# Shaping a minibinder against SOGA family member 3

The target was SOGA family member 3.

Target sequence: MDEMRDTFFEEDACQLQEMRHELERANKTCRILQYRLRKAERKRLRYAQTGEIDGELLRSLEQDLKVAKDVSVRLHHELENVEEKRTTTEDENEKLRQQLIEVEIAKQALQNELEKMKELSLKRRGSKDLPKSEKKAQQTPTEV

Starting minibinder: MRRELRRAMRAHRNFQSALDRLEEALDDYSGSPDSMRRLIRAADEVAQAGEDFADALEDLIDSS

Predicted structure:
Amino acid sequence: MDEMRDTFFEEDACQLQEMRHELERANKTCRILQYRLRKAERKRLRYAQTGEIDGELLRSLEQDLKVAKDVSVRLHHELENVEEKRTTTEDENEKLRQQLIEVEIAKQALQNELEKMKELSLKRRGSKDLPKSEKKAQQTPTEV
Amino acid sequence: MRRELRRAMRAHRNFQSALDRLEEALDDYSGSPDSMRRLIRAADEVAQAGEDFADALEDLIDSS
């Protein structure tokens, strides 16, 4: 019994939910960037005379962008981990499928041999009284 | 699920590219109206790519 498969799917779902929460945070940061840019466009009528105010805004935007990019890098690694786990699981499932095919083939072969033995046993029961024929060259006392 | 994962990975790459383009627009910002318009457009592209990525993640979660 392999409880690991149920635990593995639960861990994947938990990782995907964590990724959704991180993306939600990155999207909020991107919306703040949009608000600051729209606010800066409005303020350009006021700030046409000074570059210092534009420098402060640019630094603030660069910081917000850095936060969003840091989250995006983490999401990249998390997605790569999910893809790697999926690939490994798919490979193991294929090995298990091949093993099941081999077992089914062996099972069928054993069932066929059993049916042959049952038919031979029924024939010998009906022919009990017949004496055995013996040949010297074919007798093997050690083999069953 | 394989299909949804591929879509999510593609949406993530689009999100990264939009962030890179916004970084370029910030680096090239000159204070001109054209450079401000390019910044606003790049930020809008990031927001759209983020929504597309969120949609792809939700579909992936629903399929898992």
């Amino acid at each position: 019994m392999d409880e690991m498969r149920d635990t593995f799917f639960e861990e994947d779902a938990c990782q995907l939910q964590e990724m959704r929460h991180e993306l939600e945070r990155a999207n909020k940061t991107c919306r703040i960037l949009q608000y600051r840019l729209r606010k800066a466009e409005r303020k350009r009528l006021r700030y046409a005379q000074t570059g210092e105010i534009d420098g402060e805004l640019l630094r603030s935007l660069e910081q917000d962008l850095k936060v969003a990019k840091d989250v995006s890098v983490r999401l990249h690694h998390e997605l790569e981990n999910v893809e790697e786990k999926r690939t490994t699981t798919e490979d193991e499932n294929e090995k298990l499928r091949q093993q099941l095919i081999e077992v089914e083939i062996a099972k069928q072969a054993l069932q066929n041999e059993l049916e042959k033995m049952k038919e031979l046993s029924l024939k010998r029961r009906g022919s009990k009284d017949l004496p055995k024929s013996e040949k010297k060259a074919q007798q093997t006392p050690t083999e069953v | 699920m394989r299909r949804e994962l591929r879509r999510a990975m593609r949406a993530h790459r689009n999100f990264q590219s939009a962030l890179d383009r916004l970084e370029e627009a910030l680096d090239d910002y000159s204070g001109s109206p054209d450079s401000m318009r390019r910044l606003i457009r790049a930020a809008d592209e990031v927001a759209q790519a983020g929504e597309d990525f969120a949609d792809a993640l939700e579909d992936l979660i629903d399929s898992s």

All structures and binding outcomes here were computed, not measured.

## Along the two binder helices

The first variant, I40H+I61A, changed two isoleucines on the binder's second helix. I40 had rested against target L37 and E41, and I61 against target L16 and R20. This form was predicted to grip the target far less tightly than the start. It had no reliable docked position, perhaps because a polar histidine and a small alanine gave up too much nonpolar surface.

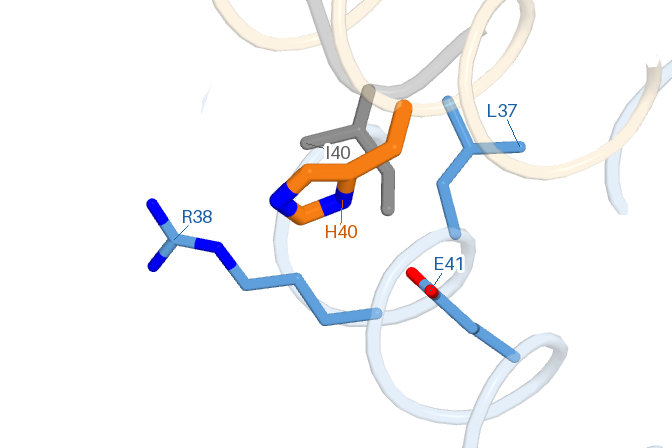
I40H beside target L37, R38 and E41, with the old side chain gray, the new one orange and target residues blue. In every panel, a dashed line is a polar contact in that particular model; the text follows the consensus of the predictions, so the two can differ.

Q16I+L39A replaced a glutamine that grazed target S72 and H76 and a leucine that lay against target L37. Its predicted binding trailed far behind the start's. Where it would sit was unclear, though lost leucine packing may have contributed.

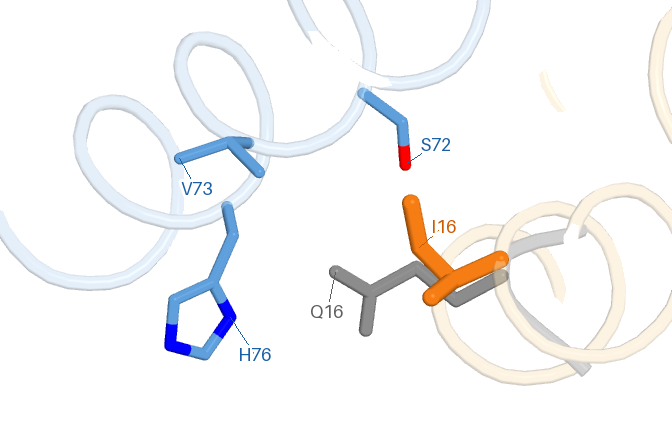
Q16I near target S72, V73 and H76, with the variant overlaid on the earlier pose.

Next came H12Y+I61L. Binder H12 had hydrogen-bonded to the side chain and backbone of target S72 while touching target H76 and L79, and binder I61 had met target L16 and R20. The modelled interface was plausibly much less stable, with no dependable arrangement. Tyrosine may have been too long for the histidine's site, but the leucine could also have been responsible.

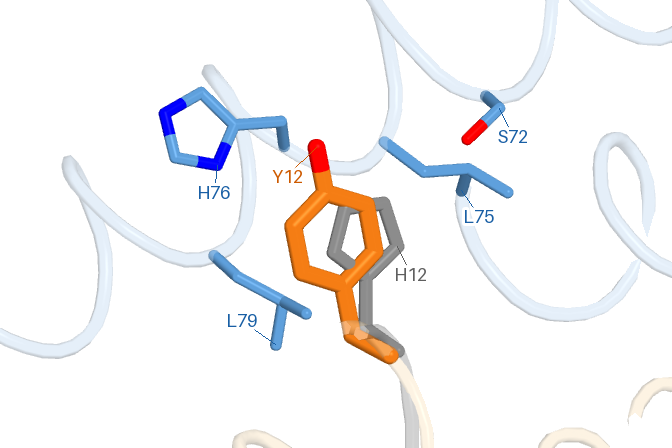
H12Y among target S72, L75, H76 and L79, with the variant overlaid on the earlier pose.

V46F+F53L changed a valine touching target C30 and a phenylalanine touching target L23, L75 and L79. For predicted binding, the pair was beneficial and became the best design so far. Binder F46 kept target C30 and reached A68, while binder L53 retained target L23 and L75. Bridging two stretches of the target with an aromatic ring may have outweighed the loss of salt bridges to target K69 and R20, although neither replacement was tried alone.

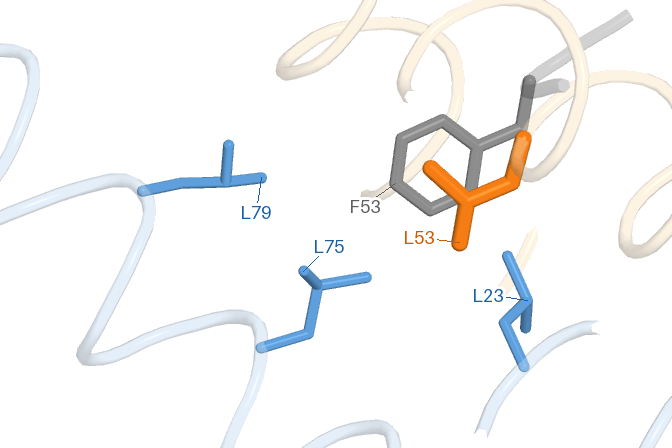
F53L beside target L23, L75 and L79.

On that background, L39D+E51N altered the leucine against target L37 and a glutamate salt-bridged to target R31. The computed effect on binding was a large reduction, and the binder could not be placed with confidence. Putting a charge beside a leucine and removing an ion pair could both have been costly.

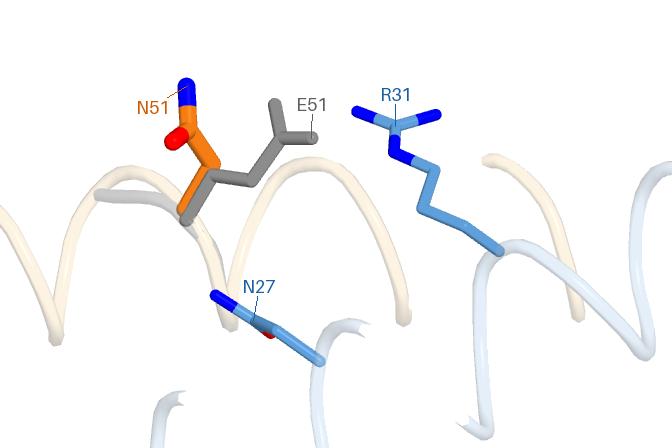
E51N near target N27 and R31, with the variant overlaid on the earlier pose.

## The connecting loop, its flanks and the tail

F15K+Y29V replaced two aromatic residues. Binder F15 had contacted target L23 and S72, and Y29, in the binder's loop, had leaned on target I53 and L58. Predicted binding was sharply down. No trustworthy complex emerged, possibly because neither lysine nor valine offered the broad packing face of a ring.

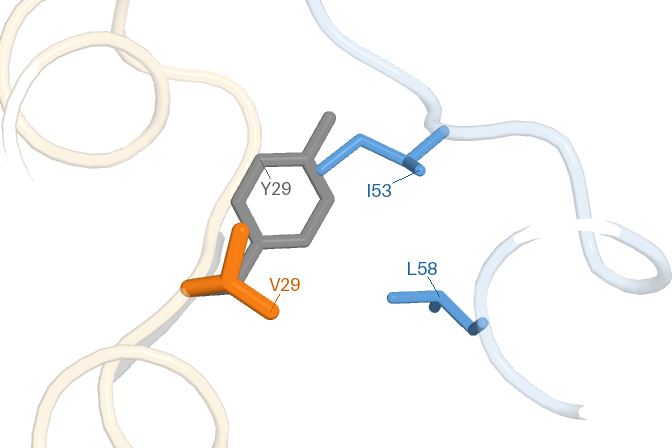
Y29V beside target I53 and L58.

M36L+S64L changed a second-helix methionine touching target A40 and E41, and the terminal serine, which skimmed target F9 and A13. This form was predicted to grip more tightly, and both replacements were carried forward. Binder L36 met target E41 and I53, L64 settled against target F9 and A13, and binder I40 gained target R38. Added nonpolar contact was a likely reason.

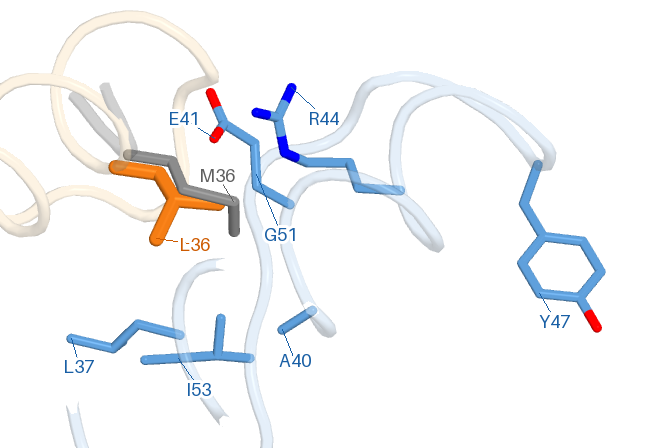
M36L with nearby target residues, including A40, E41, R44 and I53.

E23F+L64Y changed that new terminal leucine, along with a first-helix glutamate that touched target L65 and formed a salt bridge with target K69. Predicted binding fell far short of the best design so far. The docking was uncertain, leaving the missing charge and the bulkier tail as possible causes.

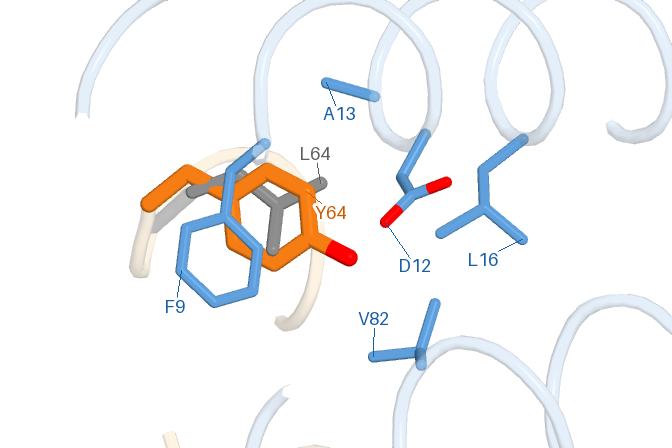
L64Y near target F9, D12, A13, L16 and V82.

E23K+L26I reversed the same glutamate's charge and reshaped a leucine lying against target L61 and E62. The predicted interface looked much less stable. Binder K23 still touched target L65 but lost the salt bridge, and I26 met target L58 and L61. Second-helix contacts with target L37 and Q34 also disappeared. Placing a lysine near target K69 was probably part of the cost.

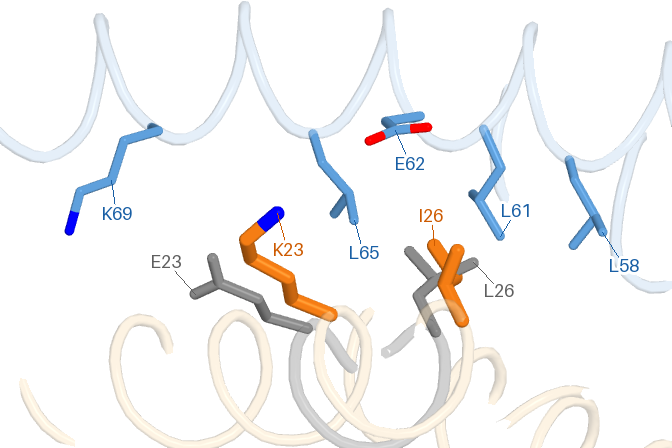
L26I and E23K beside target L58, L61, E62, L65 and K69.

S32T+I40K altered a loop serine with no consistent target contact and the isoleucine nestled against target L37, R38 and E41. The pair was very harmful to predicted binding. T32 found no steady partner either, and K40 only brushed target R44 and L45. The binder shifted and lost contacts with target F9, L23 and L37, perhaps because lysine suited this arginine-rich stretch poorly.

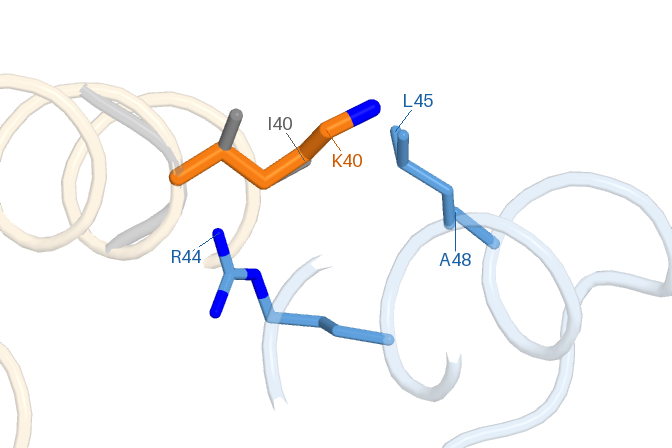
I40K near target R44, L45 and A48, with the old binder overlaid on the new pose.

## The face along target L65 to E83

L5K+L57E put charges in place of two leucines, the first touching target V82 and E83, the second target R20 and L75. The effect on modelled binding was a steep reduction, with no convincing placement. Although each new charge had an opposite one nearby, that apparently could not make up for the lost hydrophobic packing.

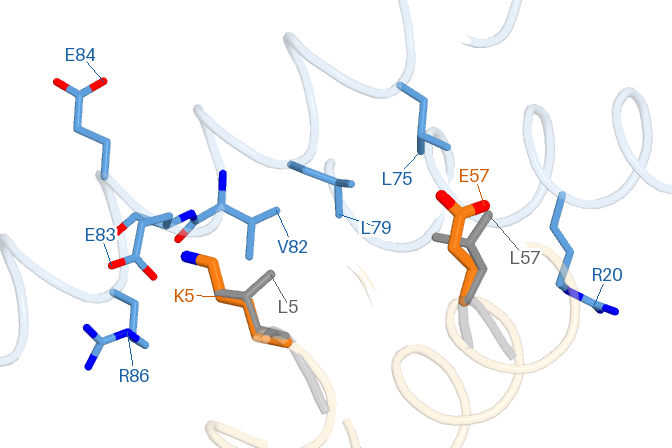
L57E and L5K with target residues including R20, L75, V82 and E83, the variant overlaid on the earlier pose.

M9A+L19I changed two first-helix residues. M9 had lain against target L79 and E83, and L19 against target L65, A68 and K69. Predicted binding was up, making this the best design so far. A9 only grazed target L79, while I19 kept the leucine's partners. The second helix sat differently, with binder F46 gaining target D64 and binder L39 leaving target L37. The local contacts did not explain the gain, which may have come from this reseating.

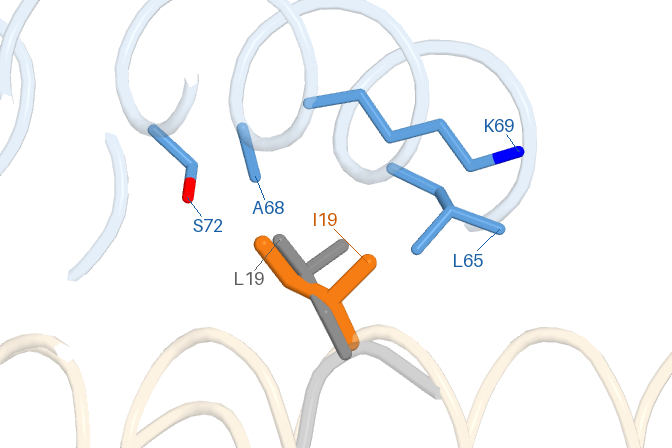
L19I beside target L65, A68, K69 and S72, with the old binder overlaid on the new pose.

L5Q+E23W replaced the leucine on target V82 and E83 and the glutamate on target L65 and K69. This form was expected to grip far less tightly. Its position could not be settled, but glutamine offered less nonpolar surface and tryptophan could not form a salt bridge, so either may have hurt.

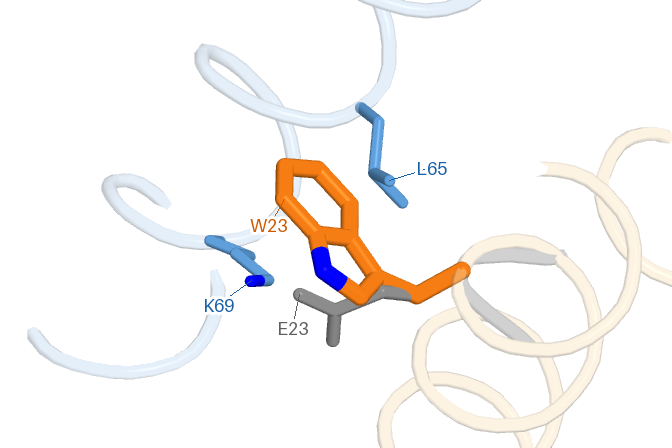
E23W near target L65 and K69, with the variant overlaid on the earlier pose.

## Where polar and nonpolar contacts meet

H12L+D55S removed the histidine hydrogen-bonded to target S72 and an aspartate paired with target R31. Predicted binding resembled that of the best design so far, and the pair was not kept. Binder L12 fitted against target S72, L75, H76 and L79, S55 scarcely reached target R31, and binder A8 gained target L79. Nonpolar packing may have offset the lost polar bonds.

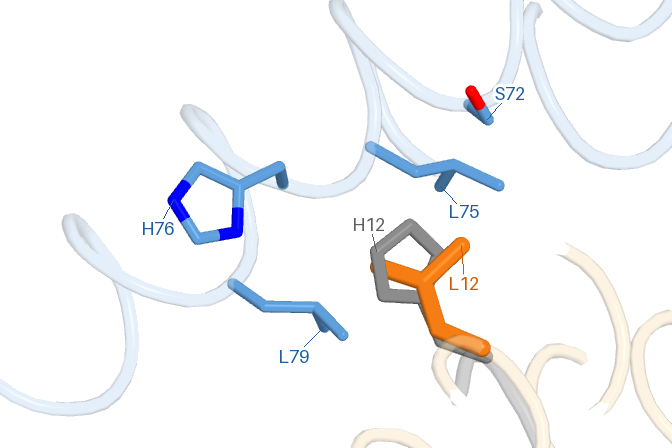
H12L among target S72, L75, H76 and L79.

I40Q+A43E changed two lightly engaged residues. By now binder I40 only skimmed target R44 and A48, and A43 target R44 and L61. The modelled interface was plausibly as stable as before, so the earlier design stayed. Q40 remained peripheral, while E43 touched target L61 and formed a salt bridge with target R44. Lost packing by binder L26, L39 and F46 may have cancelled that gain.

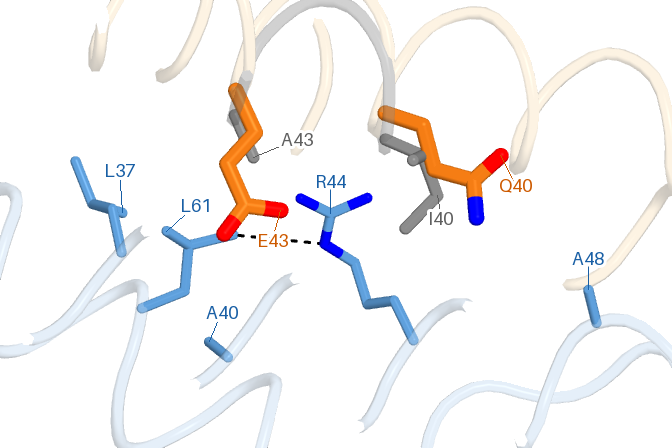
A43E and I40Q near target L37, A40, R44, A48 and L61.

E23L+L53Q replaced the glutamate paired with target K69 and the leucine against target C30 and L75. For predicted binding, this was harmful. Binder L23 kept only target L65, Q53 kept only target L75, and binder H12 lost its hydrogen bonds to target S72. The missing salt bridge and a polar amide in a nonpolar site were both plausible causes.

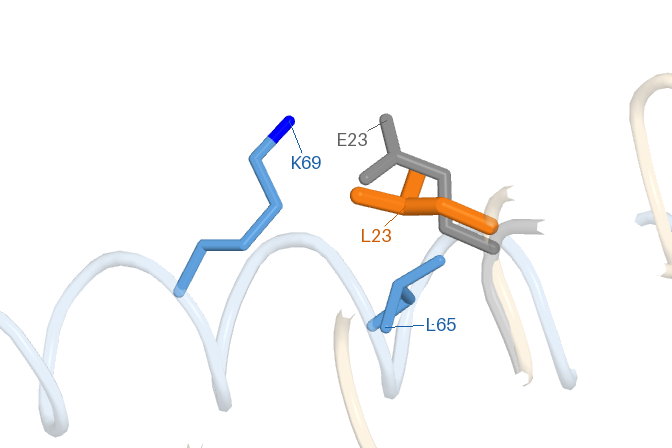
E23L beside target L65 and K69.

## The whole interface

The best design overall carried M9A+L19I+M36L+V46F+F53L+S64L. It had a confidently modelled interface and was predicted to bind far better than the start.

Final sequence: MRRELRRAARAHRNFQSAIDRLEEALDDYSGSPDSLRRLIRAADEFAQAGEDLADALEDLIDSL

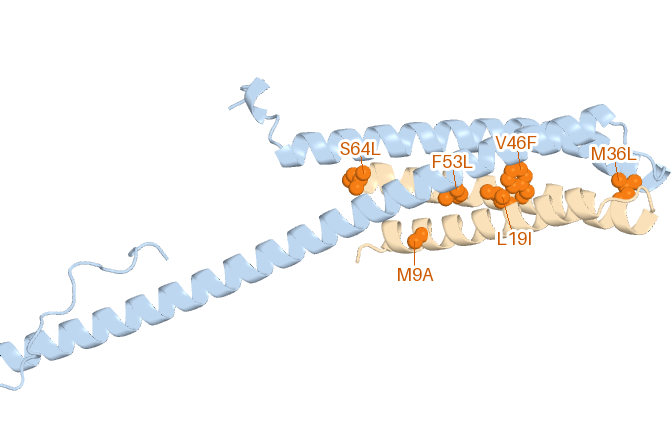
The final complex, with the target pale blue, the binder pale orange and side chains that differ from the start as orange spheres.

The predictions favored a long hydrophobic face across both binder helices. On the first, L5, F15, I19, L22 and L26 followed the target from E83 back to E62. Binder Y29 and L36 covered the region around target I53. Further along the second helix, the favored combination was an aromatic ring at 46 and aliphatic side chains at 53, 57 and 61, followed by leucine at 64.

Polar residues complemented that face. Binder D55 and E58 paired with target R31, and binder E23 with target K69. Every variant that replaced E23 fared worse, suggesting a preference for an acid there. Binder position 12 accommodated histidine or leucine, and a small alanine sufficed at 9.

Because replacements came in pairs, these single-position lessons remain inferences. Overall, the predictions argued against putting charges at binder positions 5, 15, 39 or 57, shrinking the nonpolar side chains at 29, 39 or 61, and giving up the negative charge facing target K69.